A methionine in a loop of the tRNA methyltransferase TrmO lay between two helices of a 75-residue minibinder, in a site made mostly of loops. Nothing was tested at the bench: the structures and all effects on binding were computed.

Target: MKIYSIGIMRSCNQNFQKIEIFEDFSKGLKGIEDSQHLWILYWLHKISRDQRKVLQVHPMGNLTQPKRGVFTTRSPARPNPIGLTKVKLVKKEGNILIVQGLDAFEGSPVLDIKSF

Starting binder: GREEEIKKEFEKKLEEKYEELLRENSNPTEESAGYTLQFFLIEYEKKVSEEDQEIVKKAYQKKRDKLIKEVKALQ

Structure prediction before any mutation:
């Protein structure tokens, strides 16, 4: 089973973030401006091999809460560290999407985009 | 004393991790910050004795709660 990135996240400022879609996939953006919101699937590339073995966490890192299985949380540490975030689409400039609400590190590989 | 020195050293390192998070993620959330700090704690605990881990966990929880309030204020 193989998966590959279709783009990369670029930090901008607190209010706006950029998603750069690689040229080979830019035709997939046709009509995307009709969407108000998008689901962004991305790779949490800073998660280590050991962190991918984590199956239970304290929710939001709060030790006063009992541990839960990672599939009941949004913990980045998990067998396949895929991020899933709903963003507002502000505009498209060629192969670049300007969005709001993206909580991701600079350079995070984009895996997929789905309409909301 | 020794316990206070352990707490201060850990809180300094945790705050450094928090500042790194803010530099690398322009729009962090309570969730992303909370999990980032938790995994820093887990890695830090590997470097301290089992006796000192309880001291570190208490310092973590207090400082984590303060830092998460700061993240909320950024939103």

The starting binder was the first incumbent. Edited residues always belong to the binder, and the residues they contact to the target.

The first design was E30->T/Y60->L/Q75->Y. E30 had grazed target M60 and Q75 target Q14, while Y60 hydrogen-bonded to the G61 backbone and leaned on L63. Predicted affinity decreased. Y75 settled against Q14, but L60 kept only the L63 contact, so the missing hydrogen bond was one possible cause.

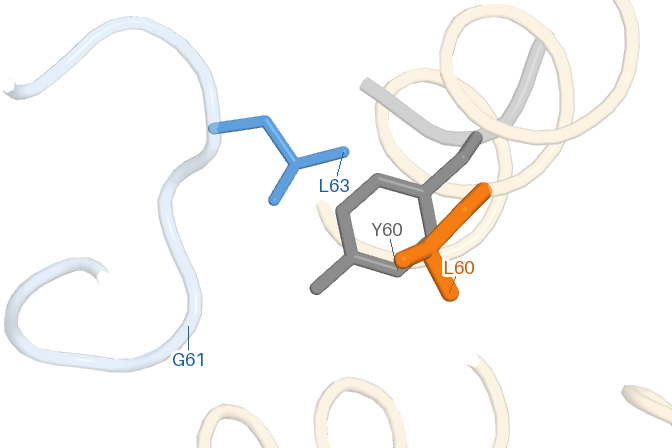
Y60->L beside target G61 and L63, with the old side chain gray, the new one orange and target residues blue. Only one of the repeated predictions is pictured each time, with dashes for its possible hydrogen bonds; only those that persist from model to model count as bonds in the text.

Next came N27->D/E30->K/G34->L. N27 had bonded to the target's L102 backbone, and E30 and G34 had brushed M60. The design ranked lower. L34 reached M60, but D27 and K30 found no lasting partner, and binder N25 lost its bond to target D103. An acid so near D103 may have been repelled.

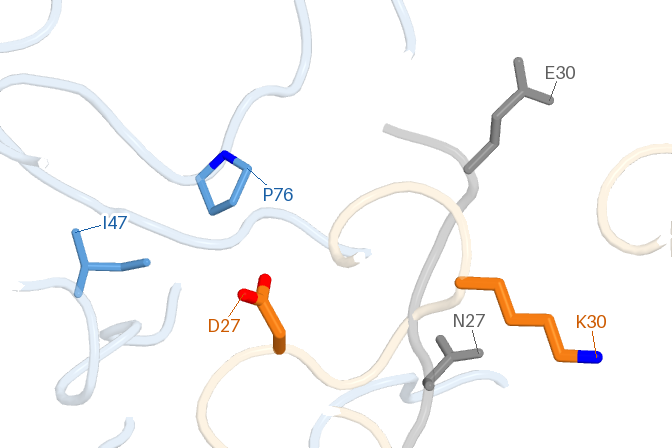
N27->D/E30->K with target I47 and P76, the old binder overlaid on the new pose.

E24->A/S26->T replaced a glutamate with a salt bridge to target K46 and a serine bonded to the N13 backbone. The ranking was essentially unchanged. Both interactions disappeared, suggesting that neither mattered much, while A24 still touched F105.

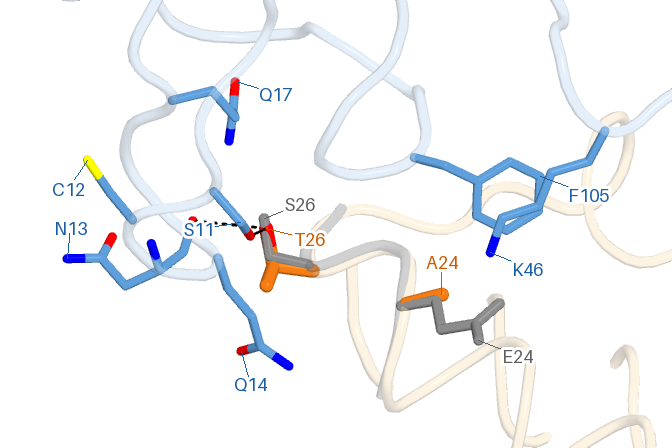
E24->A/S26->T near target N13, Q14, Q17, K46 and F105.

In L41->E/K46->R, the leucine had rested on target L63 and the lysine had just reached D50. By the model, this design was less likely to bind. R46 gained a salt bridge to D50, but E41 left L63, and the new ion pair perhaps could not repay the lost hydrophobic contact.

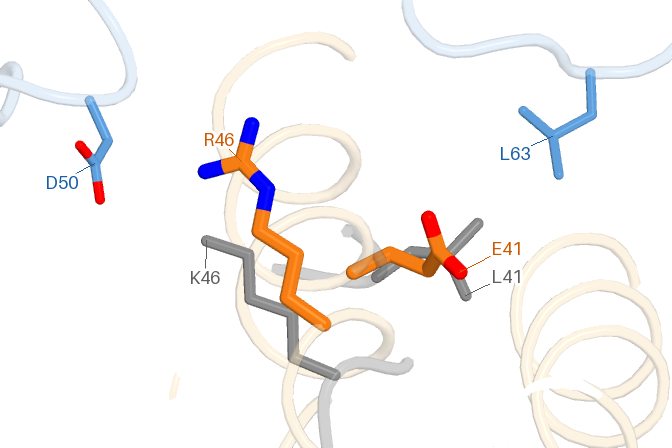
L41->E/K46->R with target D50 and L63.

Q38->R/F39->N/R64->Q changed a hydrogen-bond partner of the target's H58 backbone, a ring against V54, V57, P76 and A77, and an arginine lying along G61 and N62. Predicted affinity fell. R38 lost the H58 bond, N39 left the nonpolar patch for Q51, and Q64 kept only a bond to the M60 backbone. Any of these losses could have been responsible.

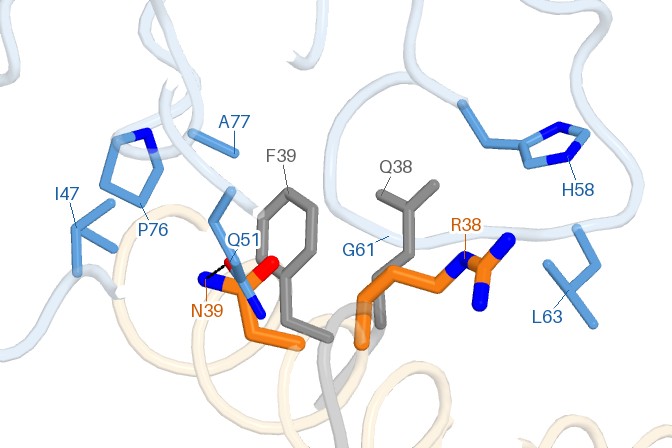
Q38->R/F39->N with target Q51, H58, G61, L63, P76 and A77.

E24->L/S32->V altered the partner of target K46 and a serine hydrogen-bonded to D103. It ranked about level with the incumbent. L24 kept the F105 contact and a backbone bond to E106, and V32 nestled against D103 and F105, possibly offsetting the polar losses.

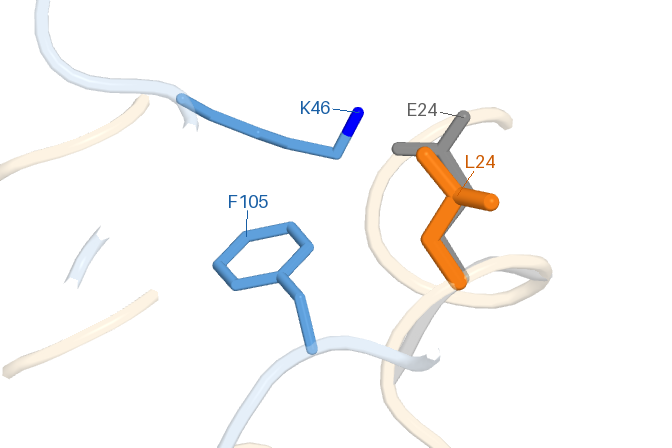
E24->L beside target K46 and F105.

T29->G removed a side chain that touched and hydrogen-bonded to target D103. Predicted affinity held steady. G29 still bonded to D103 through its backbone, so the side chain seemed dispensable.

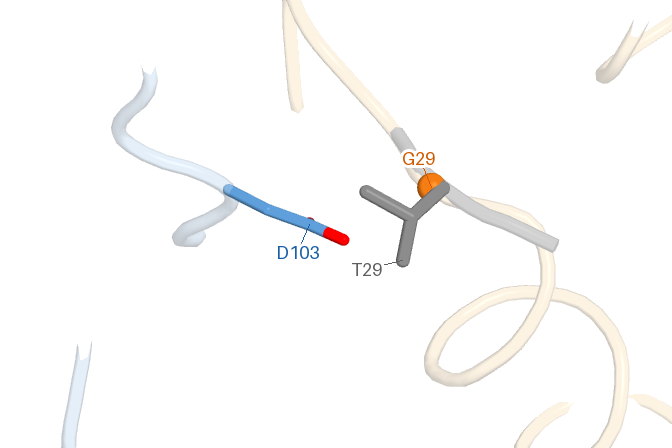
T29->G beside target D103.

G34->A/Y35->F/Q75->L changed two marginal contacts and a tyrosine that bonded to the target's M60 backbone amid V57, P59 and R74 to P76. The design ranked lower. A34 touched M60 and L75 stayed peripheral, while F35, lacking the hydroxyl, lost both P59 and M60. That hydroxyl had plausibly held the ring against the loop.

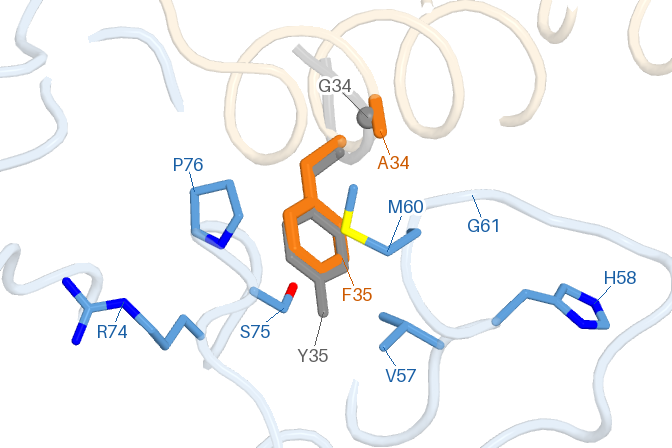
G34->A/Y35->F with target V57, M60, G61, R74, S75 and P76.

E31->R reversed the charge of a residue lying against target M60 and R74. The model judged it more likely to bind, and it became the incumbent. R31 kept both contacts despite sharing R74's charge, so charge pairing there did not explain the gain. New hydrogen bonds from binder S26 to target S11 hinted at a better-seated loop.

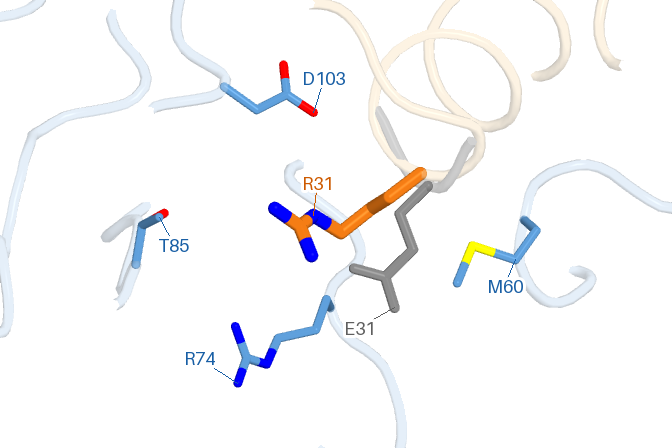
E31->R with target M60, R74, T85 and D103.

Y60->W enlarged the ring that bonded to the target's G61 backbone and lay against G61 and L63. Predicted affinity decreased sharply. W60 preserved those interactions, but binder R31 lost target M60, Q38 loosened from H58, and S26 lost its N13 bond. The bulkier indole may have shifted the binder.

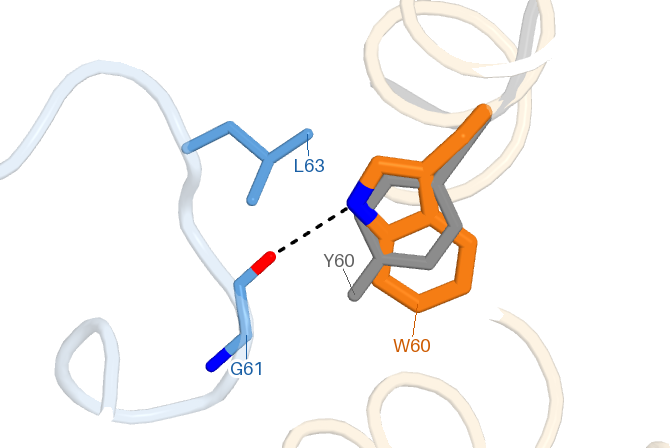
Y60->W beside target G61 and L63.

In E30->Q/G34->M/K57->R, E30 had rested on target M60, G34 had skimmed M60 and G61, and K57 had lain on L63. This design ranked lower. M34 met M60 as Q30 drew back, and R57 stayed on L63. Every side chain tried at 34 had accompanied a decline, suggesting crowding, though none was tested alone.

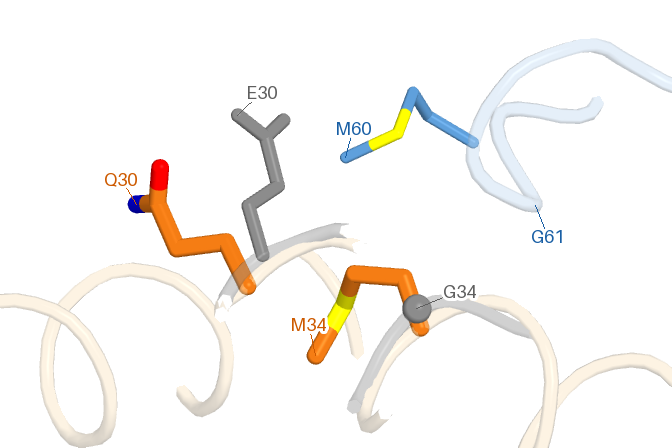
E30->Q/G34->M near target M60 and G61.

S26->M/N27->Q/F39->L replaced loop residues bonded to target S11, N13 and L102, and the ring against V57, P76 and A77. Predicted affinity increased, and all three edits entered the incumbent. M26 spread across R10, S11, Q17, L102, A104 and E106 and formed a backbone bond with A104. Q27 bonded to Q17 and the G101 backbone, while L39 kept only A77. The methionine's broad burial was the likeliest benefit, although it was not isolated.

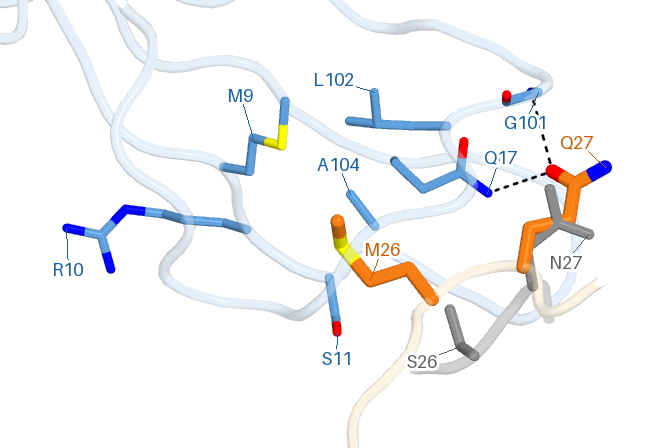
S26->M/N27->Q with target M9, R10, S11, Q17, G101, L102 and A104.

P28->K/R64->V exchanged a proline that grazed target D103 and an arginine that bonded to the M60 and G61 backbones and covered N62. The design was far less likely to bind, by the model. K28 made no stable contact, V64 scarcely reached G61, and the binder lost contacts with D103, F105 and E106. Valine was probably too short, and losing proline may have loosened the binder's loop.

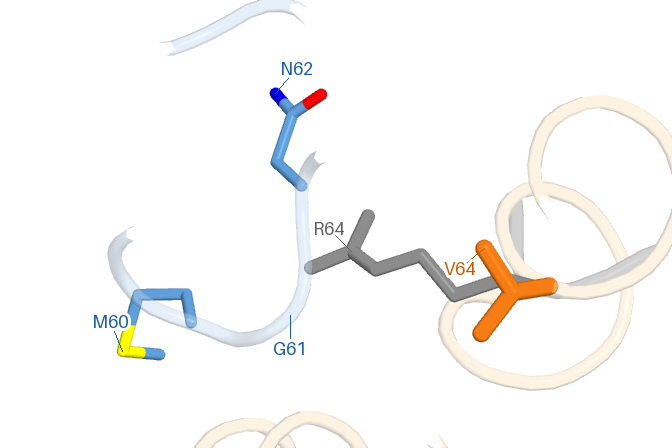
R64->V near target M60, G61 and N62.

S32->Y/Y60->F changed residues hydrogen-bonded to target D103 and the G61 backbone, respectively. It ranked lower. Y32 reached L44, P76 and F105, but both bonds vanished and binder L21 left F105. Since valine had been tolerated at 32, excess bulk there or the lost hydroxyl at 60 seemed the likelier cause.

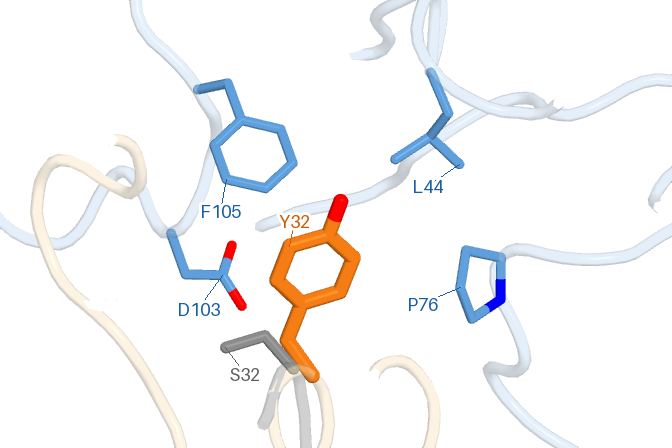
S32->Y with target L44, P76, D103 and F105.

E24->L/Q27->S replaced the partner of target K46 and the glutamine bonded to Q17 and G101. Predicted affinity hardly moved. L24 stayed on F105 and S27 sat against G101 and L102, implying that the glutamine's bonds were optional.

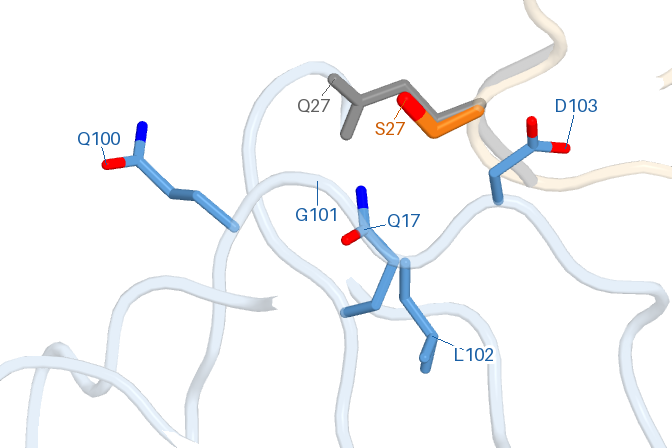
Q27->S with target Q17, G101, L102 and D103.

E24->D shortened the acid that met target K46, F105 and the E106 backbone. The design tied with the incumbent. D24 retained all of these interactions, consistent with a permissive position.

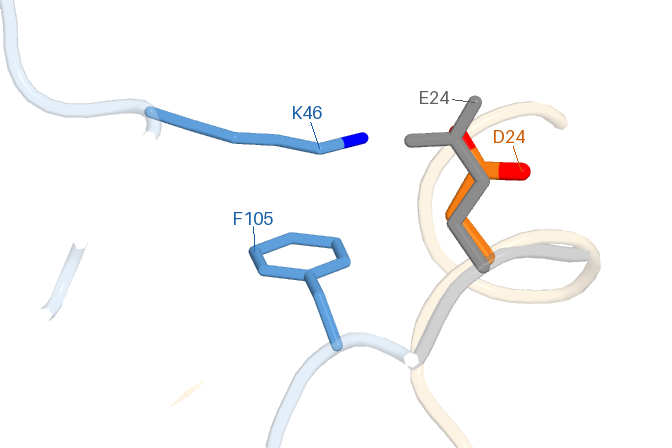
E24->D beside target K46 and F105.

In E43->D/R64->Y, the glutamate had only brushed target Q51, and the arginine had bonded to the M60 and G61 backbones. The design ranked higher and took over as incumbent. D43 hydrogen-bonded to Q51, and Y64 kept the M60 bond while covering M60, G61 and N62. A flat ring with a hydroxyl plausibly suited this exposed backbone, though either edit could have supplied the gain.

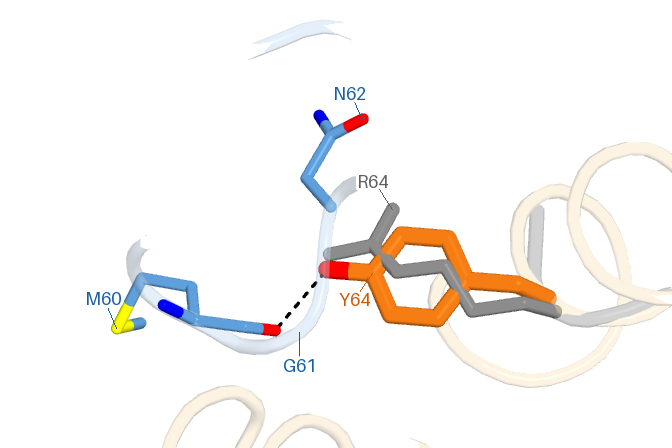
R64->Y with target M60, G61 and N62.

N25->G removed an amide that bonded to target D103 and the A104 backbone and lay against A104 and F105. Predicted affinity decreased. G25 only grazed F105, binder E24 lost its E106 bond, and M26 slipped from target M9 and R10. The asparagine had apparently positioned its neighbours as well as itself.

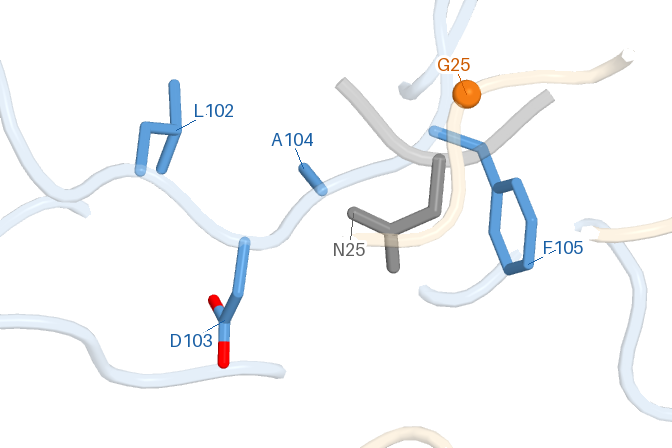
N25->G with target L102, D103, A104 and F105.

The best design carried S26->M/N27->Q/E31->R/F39->L/E43->D/R64->Y. It ranked far above the start, with a confidently predicted interface.

Final binder: GREEEIKKEFEKKLEEKYEELLRENMQPTERSAGYTLQLFLIDYEKKVSEEDQEIVKKAYQKKYDKLIKEVKALQ

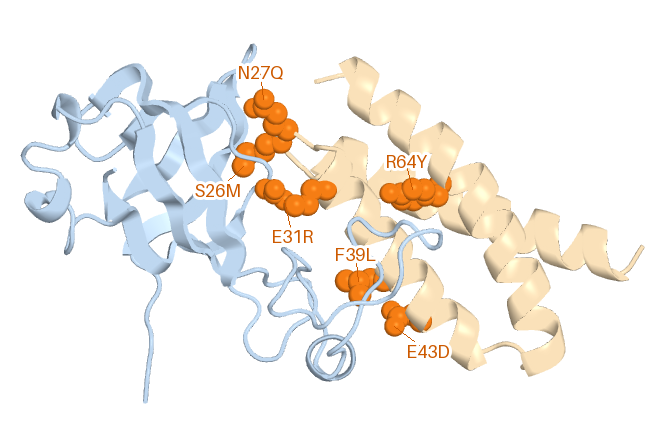
The final complex, with the target pale blue, the binder pale orange and side chains that differ from the start as orange spheres.

The predictions favored a binder that gripped two regions of TrmO. Along the target loop from H58 to L63, they favored side chains that both covered the loop and hydrogen-bonded to its backbone: tyrosines at binder positions 35, 60 and 64 and glutamine at 38, with leucine at 41 against target L63. Around target D103 to E106, they favored asparagine at binder 25 and a long hydrophobic methionine at 26, reaching toward target R10 and S11. Arginine outranked glutamate at binder 31, leucine sufficed at 39, and positions 24 and 29 were tolerant.

The clearest things to avoid were tryptophan at binder 60 and glycine at 25. Evidence from combined edits also argued against removing the hydroxyl at 35 or 60, acids at 27 or 41, any side chain at 34, a large ring at 32, and a short residue at 64.